The target was a helix-turn-helix domain protein from Bythopirellula.

Target sequence: MDIYSEDRITLNQLAKECSRNPSTIWRWHLNGVRGVKLETYVEGGCRFTSRQAHRRFQQRCTDAANGTSPQPKTSIQRERDIQRAEAELAEMGL

Starting binder sequence: SPPGGISDEQLLEIFKHFSYEDVMLALKAGYLAYTKNKEATLEVLRRKAESGKISQDFLELAMFFVALFENGVRIERLERVARRLQ

Folding the sequences together gives this model.
């Protein structure tokens, strides 16, 4: 069964059901999480997903997380980049 | 179709969850991440959210703006939509 036949919801409706801001759901569609994107489609100029597509997204994200190795890390340059970013964010009030 | 596959009305519905000031601040933070150093800037924002200095919703909004920039949405459009909150 394809997404067009599934239980249709808008991205904003999904956000409400997940108790999340809609920006999060739109990010899942636009960029995804670790290479896993939320499946969506356009109909009549509106963008929809499905309850089933959301469940597939959750399963694929779980599978990606279980396959991910721990990230190594810190270098002197990375620390300098972080300190520089901290200063720039502080200048704008963050 | 509109860039990023998102309409101005859909953007406004997202922005209505925040103050104008928070939208503009998240927009500037996302733009900084996108134009200078995405990994470092987002890591600082994540640390701030973890410590409670910013909300998780604010972090997600900044990350959403980065996603929009990476999908070709221009900051000028986002500024125009944000001004509709005033």
């Amino acid at each position: 069964m394809d997404i067009y036949s599934e239980d249709r919801i808008t991205l904003n409706q999904l956000a409400k059901e997940c108790s999340r801001n809609p920006s999060t759901i739109w990010r899942w569609h636009l960029n995804g999480v670790r290479g896993v994107k939320l499946e969506t489609y356009v109909e009549g100029g509106c963008r929809f997903t499905s309850r089933q597509a959301h469940r597939r997204f959750q399963q694929r994200c779980t599978d990606a997380a279980n396959g991910t190795s721990p990230q190594p890390k810190t270098s002197i340059q990375r620390e300098r980049d972080i300190q520089r970013a901290e200063a720039e964010l502080a200048e704008m009030g963050l | 179709s509109p860039p990023g596959g998102i309409s101005d009305e859909q953007l406004l519905e997202i922005f209505k969850h925040f103050s104008y000031e928070d939208v503009m601040l998240a927009l500037k933070a996302g733009y900084l991440a996108y134009t200078k150093n995405k990994e470092a800037t987002l890591e600082v924002l994540r640390r701030k959210a973890e410590s409670g200095k910013i909300s998780q919703d604010f972090l997600e909004l900044a990350m959403f703006f980065v996603a929009l920039f990476e999908n070709g949405v221009r900051i000028e459009r986002l500024e125009r939509v944000a001004r509709r909150l005033q």

All structures and binding effects were predictions from computer-generated interfaces, not measurements.

## Round 1

Introducing Ile6Gln and Phe64Met into the binder lowered its predicted affinity. Loop residue 6 left target Trp26 for Gly45 and Cys46, while the methionine in helix 4 kept target Ser23 and Trp26 but lost Leu30. Poorer coverage of this hydrophobic patch may have been responsible. The starting design remained the template.

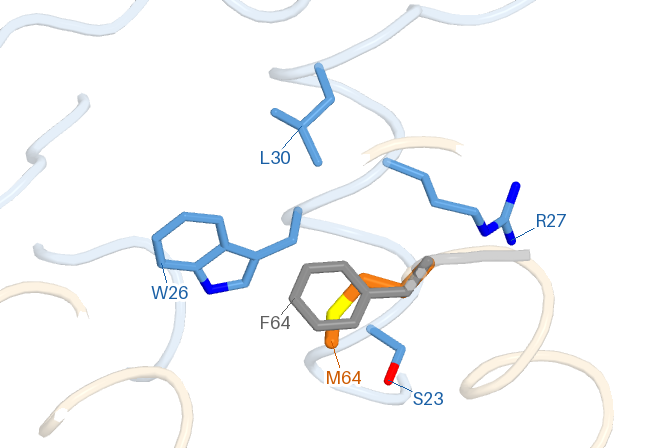
Phe64Met near target Ser23, Trp26, Arg27 and Leu30, with the old side chain gray, the new one orange and target residues blue. These views use one predicted model apiece and draw its polar contacts as dashes; only those that persist from model to model count as bonds in the text.

## Round 2

When Ala29Asp and Phe64Ala were modeled, the complex was greatly destabilized, and no reliable pose emerged. Alanine removed the ring that had covered target Trp26 and Leu30, while aspartate put a charge in helix 2 near the target's nonpolar Leu89, Met92 and Leu94. Either could have been damaging, and neither was kept.

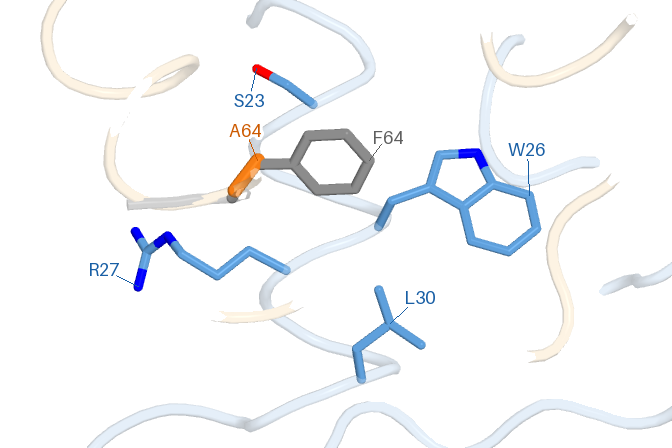
Phe64Ala near target Ser23, Trp26, Arg27 and Leu30.

## Round 3

With Glu60Asp and Leu61Asn included, the binder was predicted to outbind the template. In helix 4, Asp60 gave up salt bridges to target Arg20 and Arg27, kept a hydrogen bond to Thr24 and packed against Asn21. Leu61 had only grazed target Ser23, whereas Asn61 hydrogen-bonded to it and to Asn21, which binder Asp57 now also engaged. Short polar side chains apparently suited this polar patch, and the variant became the template.

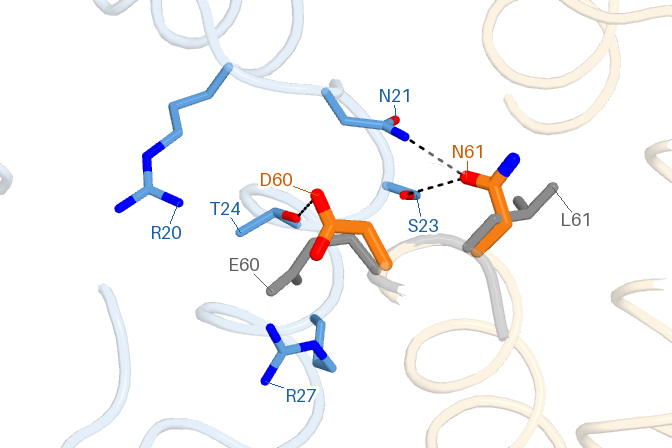
Glu60Asp and Leu61Asn near target Arg20, Asn21, Ser23, Thr24 and Arg27.

## Round 4

One would have expected the Phe18Tyr and Tyr31Met variant to bind more weakly than the template. Loop residue 18 gained a hydrogen bond to target Asn21, and position 31 in helix 2 had no lasting target contact in either form. The contacts did not explain the decline, and both changes were dropped.

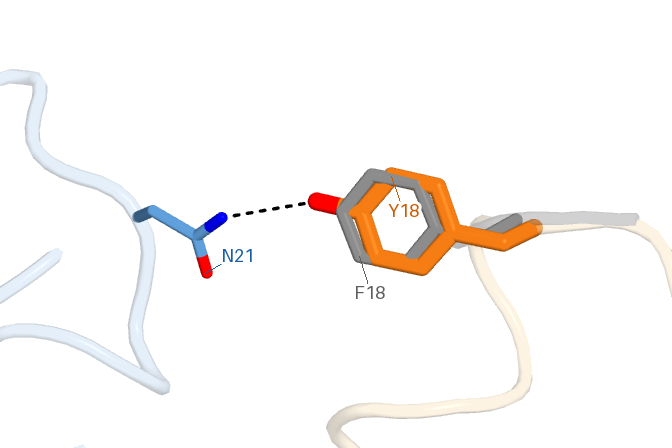
Phe18Tyr near target Asn21.

## Round 5

Introducing Thr41Val and Glu50Arg into helix 3 left predicted affinity about the same. Valine, similar in shape to threonine, packed against the same target residue, Leu89, and the charge reversal at position 50 lay outside the interface. The template was retained.

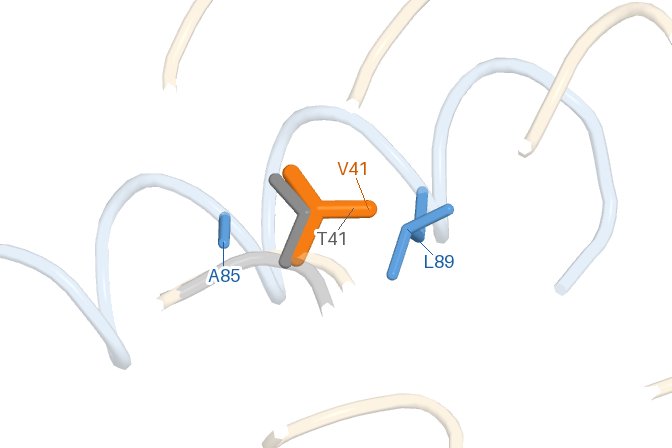
Thr41Val near target Ala85 and Leu89.

## Round 6

When Gly4Ala and His17Asp were modeled, the complex was stabilized. Both lay in binder loops: Ala4 brushed target His29 as well as Leu30, and residue 17 had no persistent contact before or after. Binder Ile14 regained packing against target Pro22, but these small differences offered no clear explanation. Both changes entered the template.

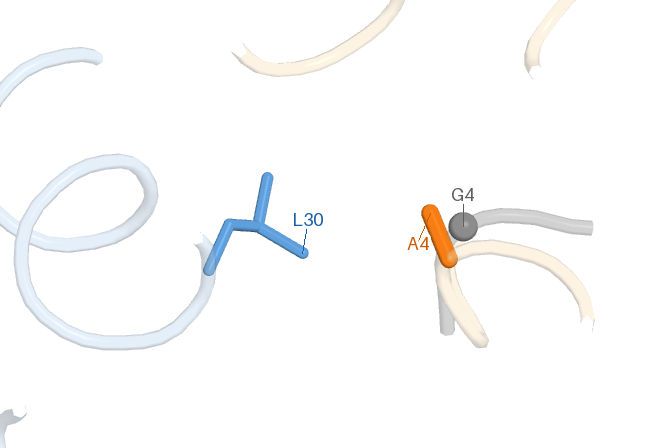
Gly4Ala near target Leu30.

## Round 7

With Ile6Met and Phe18Met included, the binder was predicted to fall far short of the template. Met6 still lay against target Trp26, but residue 18 lost touch with target Asn21. Binder Phe64 lost target Leu30, and binder Lys36 lost its salt bridge to target Glu88, suggesting a wider disturbance. The pair was discarded.

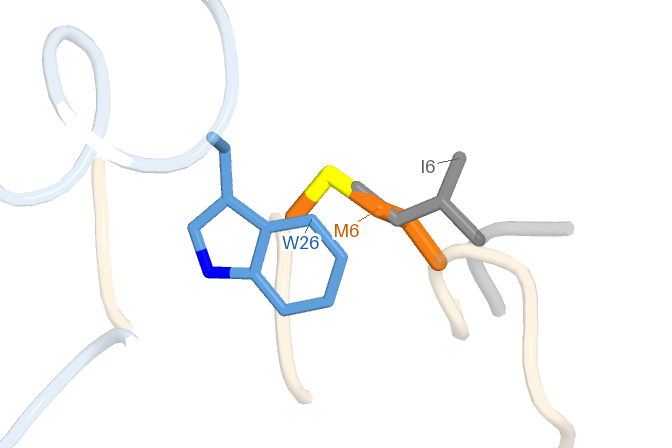
Ile6Met near target Trp26.

## Round 8

One would have expected the Asp57Leu and Met63Tyr variant to bind much more weakly. In helix 4, Tyr63 packed against target Arg27 as methionine had, but Leu57 could only rest against target Asn21, without aspartate's hydrogen bond. Binder Asn61 lost its bond to Asn21 too. Disruption of this polar network was a plausible cause, and the template stood.

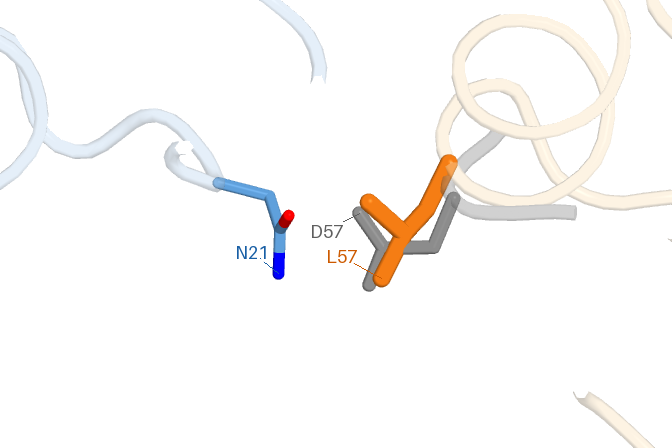
Asp57Leu near target Asn21.

## Round 9

Introducing Ile14Met and Ala40Ser sharply lowered predicted affinity. Residue 14 in helix 1 still met target Pro22, Ser23 and Trp26, and residue 40 in helix 3 still met target Asp81 and Ile82. The unchanged partners left the loss unexplained, although a more flexible or more polar side chain might have fitted less well. Neither change was kept.

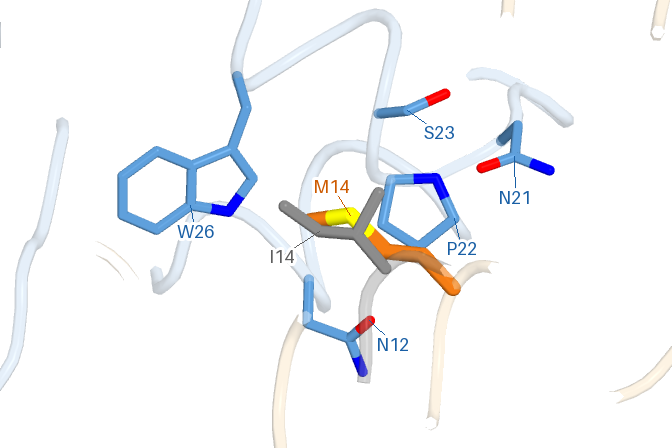
Ile14Met near target Asn12, Asn21, Pro22, Ser23 and Trp26.

## Round 10

When Leu32Phe and Asp57Leu were modeled, the complex was strongly destabilized. The bulkier residue in helix 2 lost target Leu89 and reached Ala85 instead, and the salt bridge from binder Lys36 to target Glu88 disappeared. Leu57 again forfeited the hydrogen bond to target Asn21. Its presence in round 8 made it a suspect, though it was never tested alone. The template was unchanged.

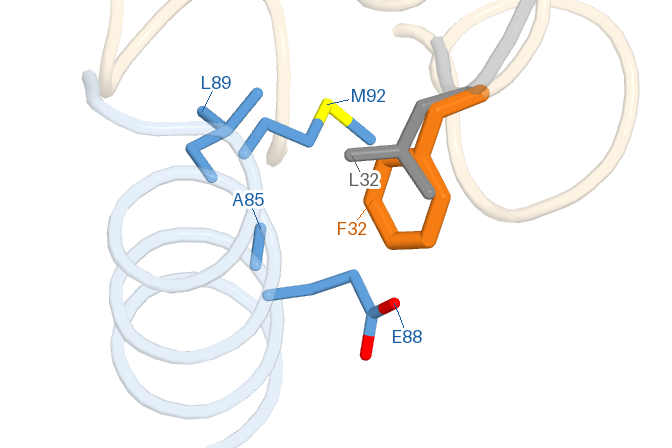
Leu32Phe near target Ala85, Glu88, Leu89 and Met92.

## Round 11

With Ala4Leu and Asn37Arg included, the binder was predicted to track the template closely. Leu4 packed against target Leu30. Loop residue 37 traded a hydrogen bond to target Asp81 for a salt bridge to Glu88, but approached the like-charged Arg84. Gains and losses may have canceled, and the changes were not adopted.

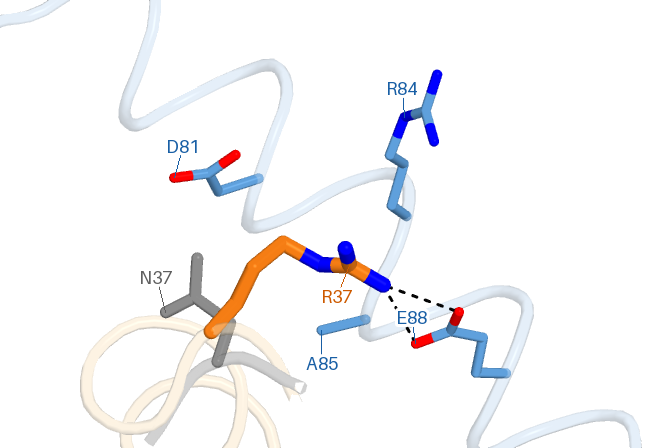
Asn37Arg near target Asp81, Arg84, Ala85 and Glu88.

## Round 12

One would have expected the Asp57Ser and Asn61Ile variant to bind far less tightly. Ser57 no longer held target Asn21, and nonpolar Ile61 merely skimmed target Ser23, so the hydrogen bonds from both positions vanished. A new salt bridge from binder Asp60 to target Arg27 evidently did not compensate. The template stayed.

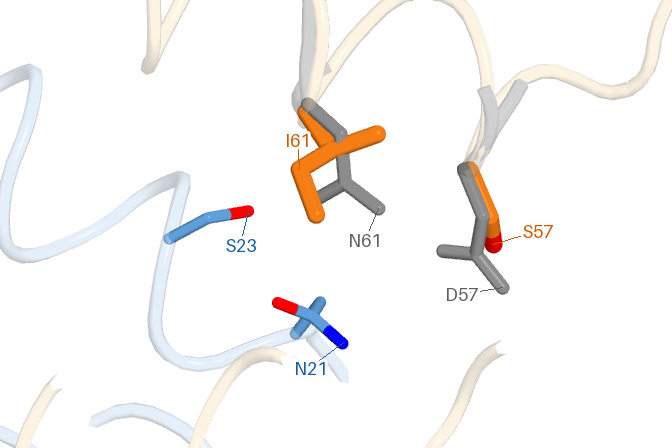
Asn61Ile and Asp57Ser near target Asn21 and Ser23.

## Round 13

Introducing Val44Tyr and Phe64Asp greatly lowered predicted affinity and left the binder's placement uncertain. Val44 in helix 3 had nestled among target Ile82, Ala85, Glu86 and Leu89, where tyrosine was probably too large. Aspartate replaced the ring over target Trp26 and Leu30 with a charge. Their effects could not be separated, and both were rejected.

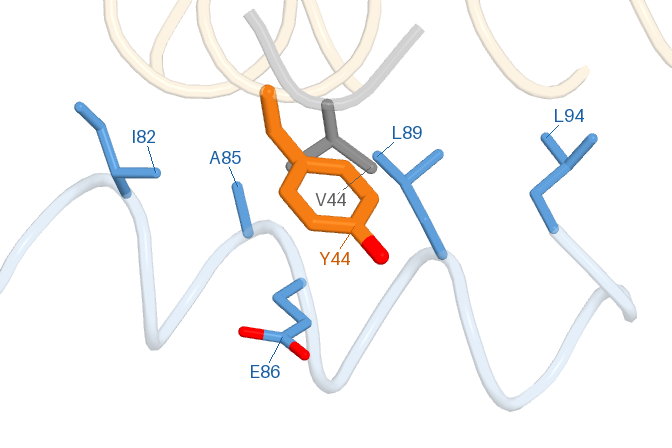
Val44Tyr near target Ile82, Ala85, Glu86, Leu89 and Leu94.

## Round 14

When Asp60Glu and Asn61Leu were modeled, reversing round 3, the complex was destabilized. Glu60 recovered a salt bridge to target Arg27, but binder residues 57 and 61 lost their hydrogen bonds to the target. This again suggested that bonds from helix 4 to target Asn21 and Ser23 outweighed the salt bridge. The template kept Asp60 and Asn61.

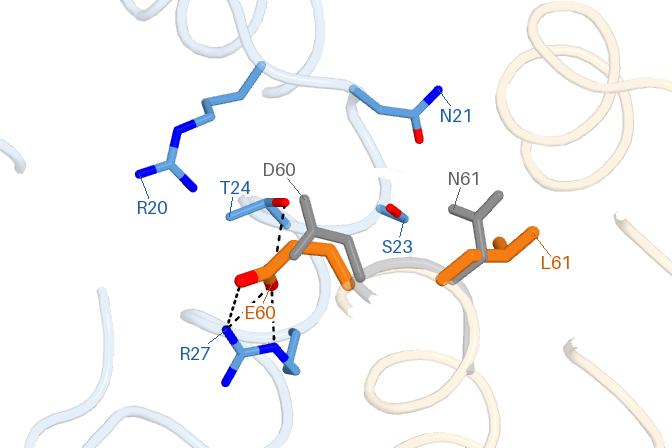
Asp60Glu and Asn61Leu near target Arg20, Asn21, Ser23, Thr24 and Arg27.

## Round 15

With Phe58Val and Met63Gln included, the binder was predicted to outperform the template. In helix 4, the smaller Val58 largely withdrew from target Leu94, while Gln63 preserved packing against target Arg27. Glutamine may have been a better neighbor for that charged residue, but no new contact accounted for the gain. This variant became the template.

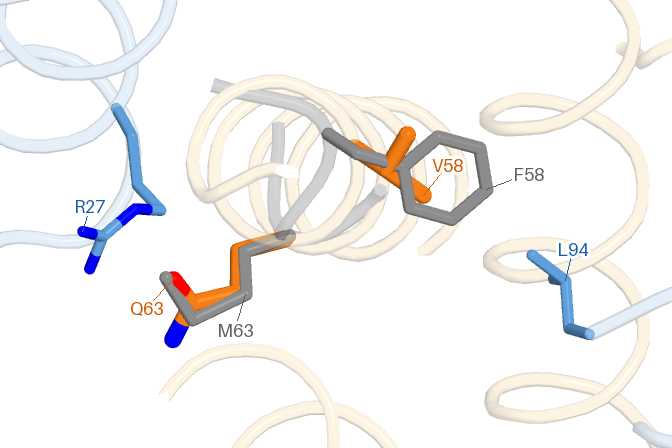
Met63Gln and Phe58Val near target Arg27 and Leu94.

## Round 16

One would have expected the Ile6Met and Phe18Tyr variant to bind much more weakly than the template. Met6 stayed against target Trp26 and Tyr18 hydrogen-bonded to target Asn21, but binder Ile14 lost target Pro22 and binder Phe64 lost target Arg27. Each change had appeared in an earlier unfavorable pair, so neither could be singled out. Both were dropped.

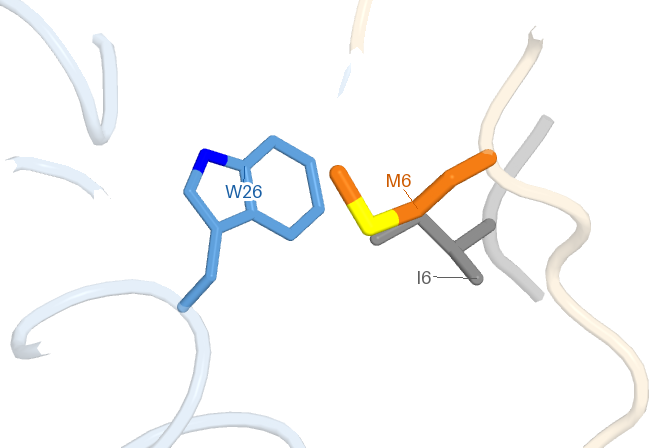
Ile6Met near target Trp26.

## The final design

The best design came from round 15 and carried Gly4Ala, His17Asp, Phe58Val, Glu60Asp, Leu61Asn and Met63Gln. It was predicted to bind far better than the starting design, through a confidently modeled interface.

Final sequence: SPPAGISDEQLLEIFKDFSYEDVMLALKAGYLAYTKNKEATLEVLRRKAESGKISQDVLDNAQFFVALFENGVRIERLERVARRLQ

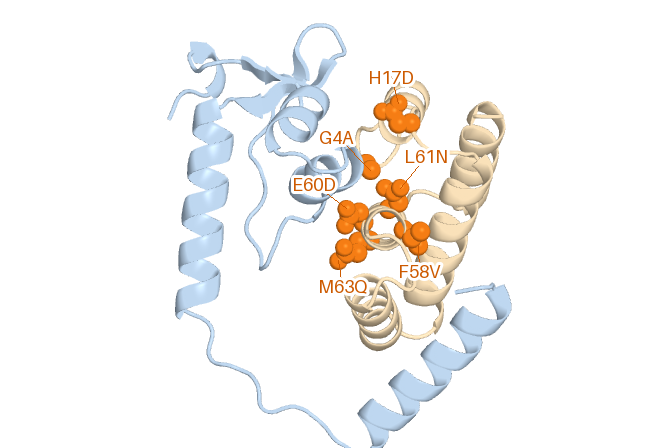
The final complex, with the target pale blue, the binder pale orange and side chains that differ from the start as orange spheres.

Although changes were always paired, the predictions favored nonpolar cover on two target surfaces. Around target Trp26 and Leu30, this came from binder Ile6, Ile14, Leu68 and the aromatic Phe64. Along the target's stretch from Ile82 to Leu94, it came from aliphatic binder residues, including Leu32, Ala40, Val44 and Leu45, with Lys36 pairing with target Glu88.

At target Asn21 and Ser23, the predictions favored short hydrogen-bonding side chains: binder Asp57, Asp60 and Asn61. Binder Gln63 lay against target Arg27, and binder Glu70 and Asn71 hydrogen-bonded to target Asn31.

The disfavored binders included those that replaced Phe64, put methionine at 6 or 14, substituted Phe18, enlarged 32 or 44, or placed nonpolar residues at 57 or 61. An added hydrogen bond or salt bridge did not by itself ensure tighter predicted binding.